Redesigning a nanobody against a YdhG-like protein

The target is a YdhG-like domain-containing protein from Microbacteriaceae.

Target sequence: MTRAEVDRYLSELDHPQAGTLAELCAIVRAADPRVQETIKWNAPSFFIAEHFATTGLSPRGQLRLVLHTGAKKLSEPLVVTVAGADGLLEWKGTDRAVVIVRDAEQLEGIREALGGVLRQWIAQTQPAP

Starting nanobody, numbered sequentially along the chain: QVQLVETGGGLVQPGGSLRLSCTASGFTLFDYGSRWVRQAPGKGLEWLSGIPAFTRYATYADSVKGRFTISRDNAKNTLYLQMNSLQPDDTAVYFCAAINYGIEDYLDGTGGKEYWGQGTQVTVSS

Computed backbone of the complex, before any changes:
Amino acid sequence: MTRAEVDRYLSELDHPQAGTLAELCAIVRAADPRVQETIKWNAPSFFIAEHFATTGLSPRGQLRLVLHTGAKKLSEPLVVTVAGADGLLEWKGTDRAVVIVRDAEQLEGIREALGGVLRQWIAQTQPAP
Amino acid sequence: QVQLVETGGGLVQPGGSLRLSCTASGFTLFDYGSRWVRQAPGKGLEWLSGIPAFTRYATYADSVKGRFTISRDNAKNTLYLQMNSLQPDDTAVYFCAAINYGIEDYLDGTGGKEYWGQGTQVTVSS
């Protein structure tokens, strides 16, 4: 239902970034032991109490990770702050940011920074452990 | 000029087979979630089968599982529905549709891009 559903999706992708997407999923999964995953919005998406990170593909192979605050729009948007991102995030308001993943080499280079971003996002958007 | 065109409908006897085709122009079908939907006389739309964007992963409604097969030929930009063991209650207008919907569409409050063909009639009768 969860991990198996995403693994099946990945195994049936016919996209040049399929391998890189699989590595991206592994990074998000590793950010917190409570992270669960499913297919939502037609792509791998990650949650604890609420969805906070969802992947996306484009026709020409651009892969992105959308950081957000969940399936239901809040009447008052959260204000999420992230330290140490070094230009990694393209912000879309106070509660949504996008990470562009060009290829596997760039993803490996940002792995540690992305992990830090994810932990900070989780801390501000999900219940305390 | 964006278009989906269904062909291959017609009259067939019970137990027979038909293959429907849906050719896209003005956009690349692979980039969209593709699906077949039908509408029987006096009834609403019924989803039958689909293939998500960028994948070959096919899904089916229980009502057609085992009898219908969806496939996509990316080189021809064409979606197919192979229909076997047809019965009179399969009589309907069959539509193909293509939709591009993801997390950003959801967060922006949009429905994504959605294209529909005009449909092709399938009639199953003795």
């Amino acid at each position: 239902m969860t991990r198996a559903e995403v693994d099946r999706y990945l195994s049936e992708l016919d996209h040049p970034q399929a391998g890189t997407l699989a590595e991206l999923c592994a990074i998000v999964r590793a950010a917190d032991p409570r992270v669960q995953e499913t297919i939502k919005w037609n792509a791998p998406s990650f949650f604890i109490a609420e969805h906070f990170a969802t992947t996306g593909l484009s026709p020409r192979g651009q892969l992105r990770l959308v950081l957000h605050t969940g399936a239901k729009k809040l009447s008052e948007p959260l204000v999420v702050t992230v330290a140490g991102a070094d230009g990694l995030l393209e912000w879309k308001g106070t509660d949504r940011a996008v990470v562009i993943v060009r290829d596997a080499e760039q993803l490996e280079g940002i792995r540690e920074a992305l992990g830090g971003v994810l932990r900070q996002w989780i801390a501000q958007t999900q219940p305390a452990p | 000029q964006v278009q989906l065109v269904e062909t291959g409908g017609g009259l067939v006897q019970p137990g027979g087979s038909l293959r429907l085709s849906c050719t896209a122009s003005g956009f690349t079908l692979f980039d969209y979630g593709s699906r077949w939907v039908r509408q029987a006389p006096g009834k609403g739309l019924e989803w039958l089968s689909g293939i998500p964007a960028f994948t070959r992963y096919a899904t089916y409604a229980d009502s057609v599982k085992g009898r219908f097969t969806i496939s996509r030929d990316n080189a021809k930009n064409t979606l197919y529905l192979q229909m076997n063991s047809l019965q009179p209650d399969d009589t309907a207008v069959y539509f193909c549709a293509a939709i591009n919907y993801g997390i950003e569409d959801y967060l922006d409050g949009t429905g994504g891009k959605e294209y529909w063909g005009q449909g092709t009639q399938v009639t199953v009768s003795s």

All structures and binding outcomes here are computed predictions, not measurements.

1. The starting nanobody, our template, receives F54->Y, Y57->F and D108->Y. In CDR2, F54 rests against target H15, L57, S58 and P59, and Y57 against target R8 and E12. In CDR3, D108 forms a salt bridge with target R96. The design is predicted to bind far worse. No reliable pose emerges, so contacts cannot explain why.

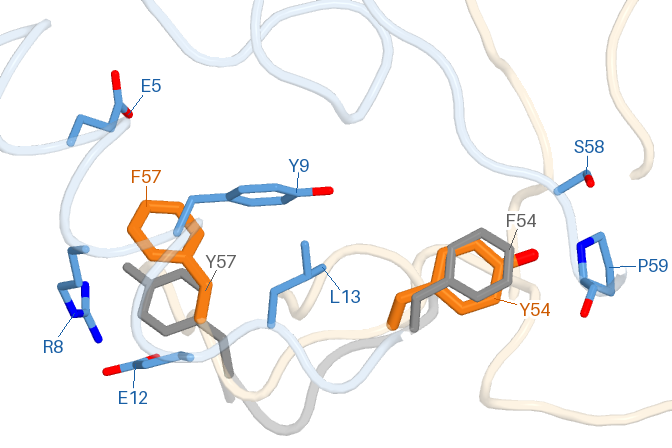
F54->Y and Y57->F near target R8, E12, S58 and P59, with old side chains gray, new ones orange and target residues blue. Each close-up shows one of several predicted models, with close polar atoms joined by dashes; the discussion ignores those that don't recur across predictions.

2. D108->Y alone replaces the acidic partner of target R96. This design scores below the template. The tyrosine only grazes R96, and binder Y57 loses its hydrogen bond to target R8. In this setting, the ring probably offers too little in exchange for the charge pair.

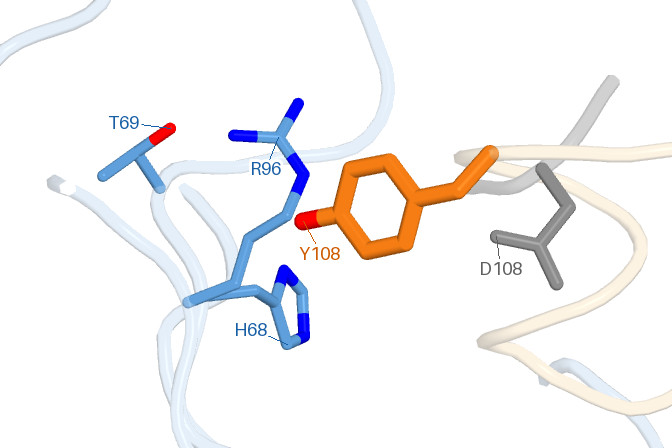
D108->Y beside target H68, T69 and R96.

3. Y57->F, Y101->F and I103->F come together. Y57 hydrogen-bonds to target R8, the Y101 backbone bonds to target N42, and I103 sits among target W41, T54, V66 and H68. Predicted binding is far weaker. The nanobody cannot be placed with confidence, and no single replacement can be blamed.

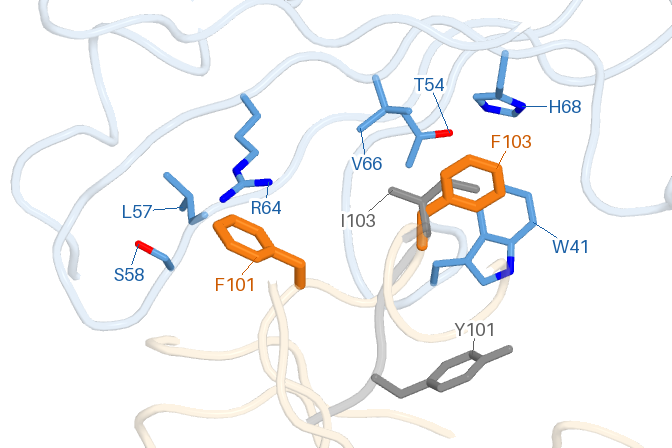
I103->F and Y101->F with target W41, T54, V66 and H68.

4. Y106->I replaces a CDR3 ring that touches target W41 and A71 and hydrogen-bonds to the A71 backbone. The result is a poorer predicted binder. Isoleucine meets target W41, T54 and H68, and takes over binder L107's backbone hydrogen bond to target R96. These contacts apparently do not make up for the ring.

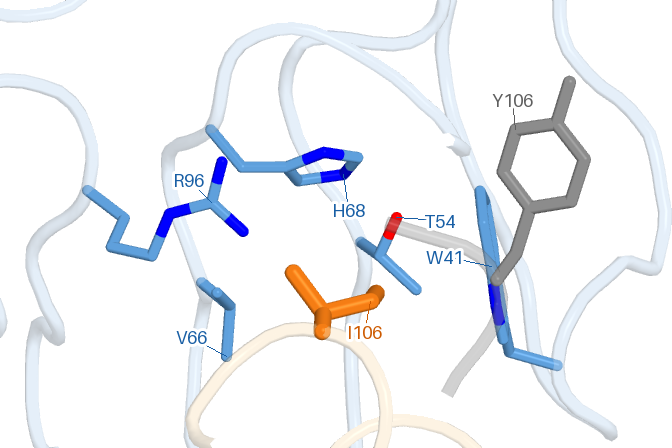
Y106->I near target W41, T54, H68 and R96, with the old binder laid onto the new pose.

5. I103->F alone changes the residue surrounded by target W41, T54, V66 and H68. The design scores far below the template. There is no dependable pose to inspect, but the pocket may be too small for a phenyl ring, which could also account for design 3.

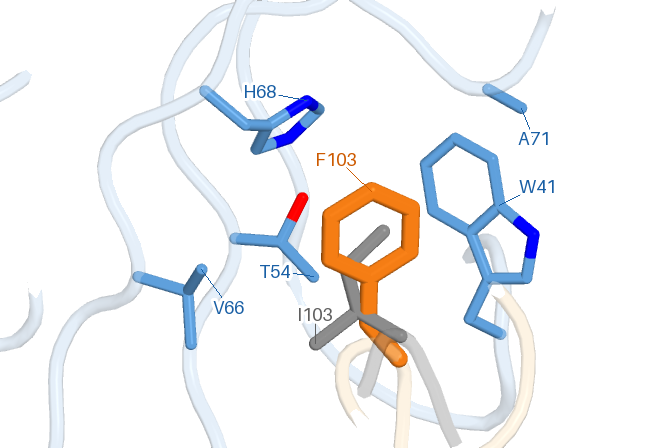
I103->F among target W41, T54, V66 and H68.

6. P52->I, F54->Y and Y57->F all fall in CDR2. P52 has no stable contact, F54 lies against target H15 and L57 through P59, and Y57 against target R8 and E12. Predicted binding is far stronger, and this becomes the template. I52 reaches target Y9 and N42, and Y54 hydrogen-bonds to the target S58 backbone. F57 rests on target R8 and Y9, while the backbones of binder F57 and A58 bond to target E12 and R8, respectively. The loop seems to fit the target helix more closely. Design 1 shared two of these replacements, which points toward I52 without isolating it.

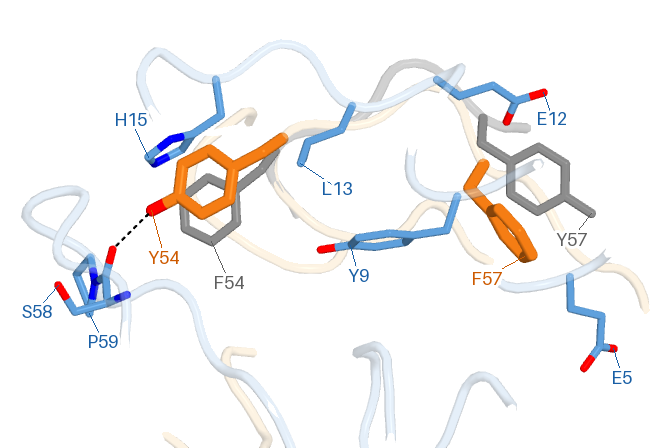
F54->Y and Y57->F with target Y9, E12, H15 and S58.

7. R56->T alters a CDR2 residue joined to target E12 by a hydrogen bond between backbones. The design is predicted to bind better, and T56 is carried forward. Threonine keeps that bond and adds another to E12, probably because its short side chain holds a hydroxyl close by. Arginine, despite its complementary charge, made no salt bridge there.

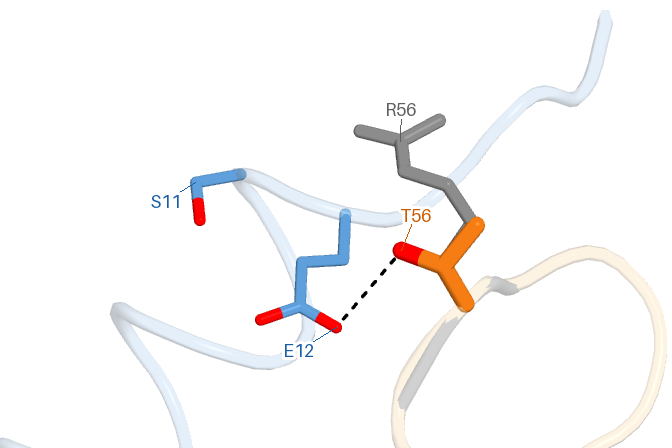
R56->T beside target S11 and E12.

8. I52->P, Y54->F and F57->Y restore three starting residues. I52 touches target Y9 and N42, Y54 bonds to target S58, and F57 meets target R8, Y9 and E12. This is a far poorer predicted binder. The contacts of positions 52 and 57 with Y9 disappear, as does the S58 bond, supporting the reading of design 6.

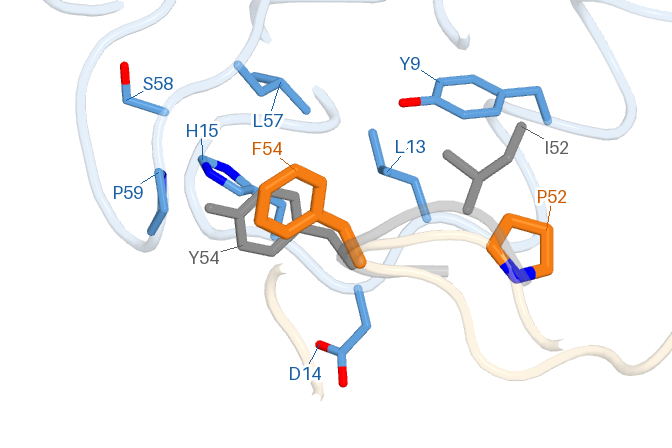
Y54->F and I52->P near target Y9, H15, S58 and P59.

9. I99->D, I103->V and D108->Y change CDR3. I99 has no lasting contact, I103 occupies the pocket by target W41 and V66, and D108 pairs with target R96. The design scores above the template and takes its place. D99 only brushes target N42, V103 keeps the same pocket partners, and Y108 lies against R96. Binder L107 gains target W41 and A71, while binder Y106 loses A71. Since D108->Y alone scored lower, its effect may depend on its neighbors, though the credit cannot be divided.

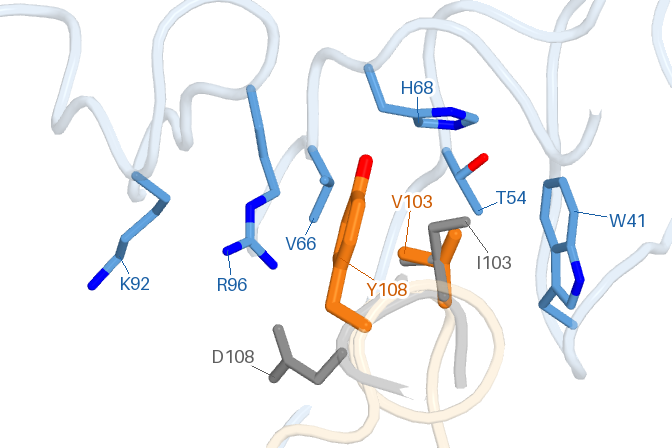
I103->V and D108->Y with target W41, V66, H68 and R96.

10. I52->Q puts an amide where isoleucine meets target Y9 and N42. Predicted binding is far weaker. Glutamine touches the same residues, so the contacts alone do not explain the drop. A branched, nonpolar side chain plausibly suits the Y9 ring, whereas an amide is costly to remove from water.

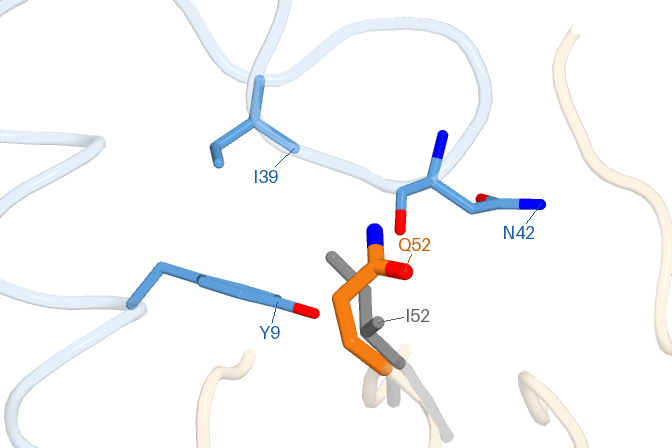
I52->Q near target Y9, I39 and N42.

11. F30->I, Y54->F and Y101->N span all three CDRs. F30 leans on target D14, Y54 bonds to target S58, and the Y101 backbone bonds to target N42. The design is predicted to bind worse. I30 hardly reaches D14, F54 touches S58 without a hydrogen bond, and N101 keeps the backbone bond. Either loss could contribute.

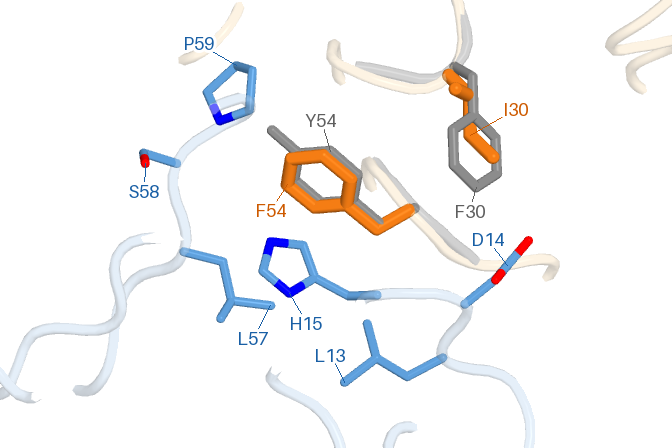
Y54->F and F30->I with target D14, H15, S58 and P59.

12. This design combines A58->S, E104->A and Y106->F. The A58 backbone bonds to target R8, E104 forms a salt bridge with target R64 and touches V66, and Y106 rests on target W41 and bonds to N42. It scores far below the template. Serine keeps the R8 bond, alanine loses contact, and phenylalanine meets target W41 and A71 without bonding to N42. The missing salt bridge is a likely cause, though it is not tested alone.

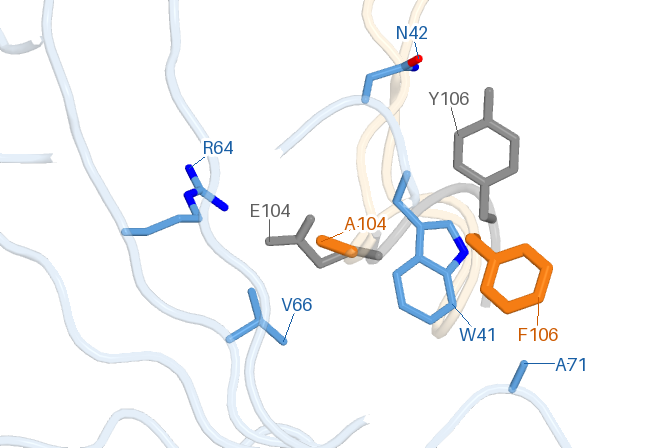
Y106->F and E104->A near target W41, N42, R64 and V66.

13. T56->R, Y106->I and Y108->D replace residues that contact target E12, target W41 and N42, and target R96, respectively. A far poorer predicted binder results. The pose shifts, the extra E12 bond and the N42 bond vanish, and D108 does not recover its salt bridge. Designs 4 and 7 suggest that the first two replacements both contribute.

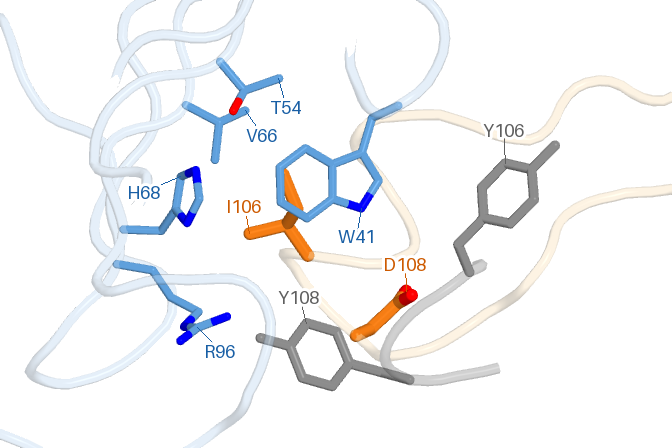
Y106->I and Y108->D near target W41, H68 and R96, with the old binder laid onto the new pose.

14. Y54->V removes a ring that touches target H15, L57 and P59 and hydrogen-bonds to the target S58 backbone. Predicted binding is about the same, and the template keeps Y54. Valine retains only P59 and the backbone bond to target D14, suggesting that the ring contributes less than its contacts imply.

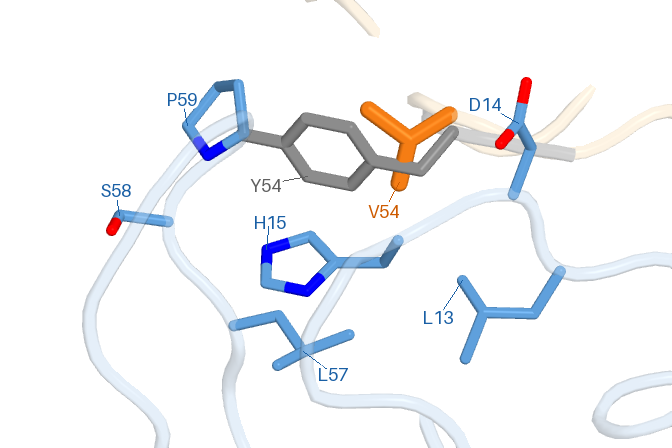
Y54->V with target D14, H15, L57, S58 and P59.

15. T55->I, E104->Y and Y108->E are made together. T55 sits against target Y9, E12 and L13, E104 pairs with target R64, and Y108 lies on target R96. The design is predicted to bind far worse. I55 keeps its partners, but binder T56 and A58 lose their backbone bonds to the helix. Y104 touches R64 without a charge pair, while E108 gains one with R96. The losses probably outweigh that new salt bridge.

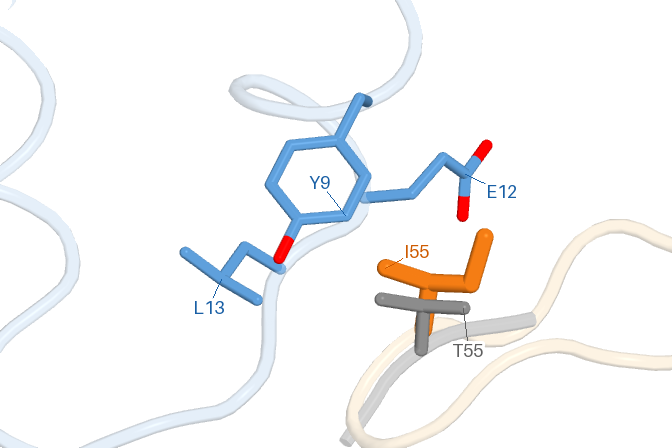
T55->I beside target Y9, E12 and L13.

16. The replacements are Y54->R, D99->T and L107->N. Y54 contacts target H15 and L57 through P59, D99 skims target N42, and L107 covers target W41, H68, G70 and A71. Predicted binding is far weaker. No trustworthy pose is available to explain it, although a polar asparagine may be ill suited to the aromatic surface that leucine covered.

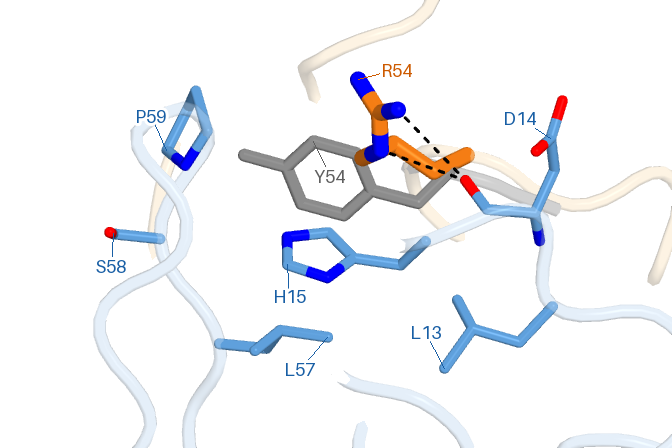
Y54->R near target D14, H15, L57 and P59.

The best overall is design 9, which is predicted to bind far better than the start and has a confidently modelled interface. It carries P52->I, F54->Y, R56->T, Y57->F, I99->D, I103->V and D108->Y.

Final sequence: QVQLVETGGGLVQPGGSLRLSCTASGFTLFDYGSRWVRQAPGKGLEWLSGIIAYTTFATYADSVKGRFTISRDNAKNTLYLQMNSLQPDDTAVYFCAADNYGVEDYLYGTGGKEYWGQGTQVTVSS

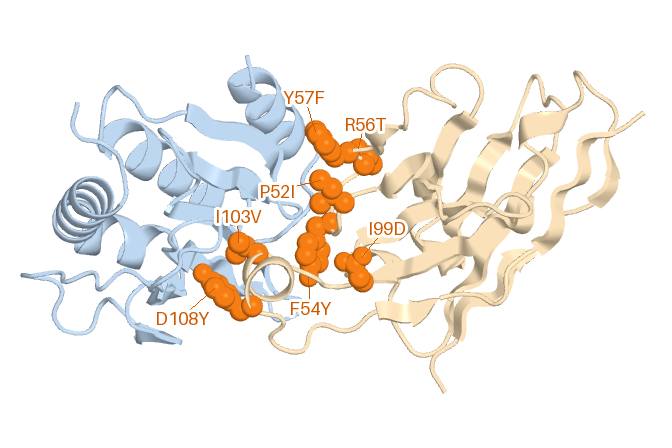
The whole final complex, with the target pale blue, the binder pale orange and side chains that differ from the start as orange spheres.

The predictions favor a binder that holds this target with two loops. CDR2 follows the helix bearing target R8, Y9 and E12, with nonpolar isoleucine at binder position 52 and a small hydroxyl-bearing residue at 56, each supported by a single replacement. Binder T55, F57 and the backbone hydrogen bonds complete that fit, while position 54 accepts valine about as well as tyrosine.

In CDR3, the predictions favor a compact aliphatic residue at 103, in the pocket by target W41 and V66, and tyrosine at 106. Combined replacements also suggest keeping an acid at 104 opposite target R64 and a nonpolar residue at 107. Tyrosine at 108 appears suitable only in context. The changes to avoid are glutamine at 52, arginine at 56, a bulky ring at 103, isoleucine at 106 and, probably, anything that pulls the CDR2 backbone away from the helix.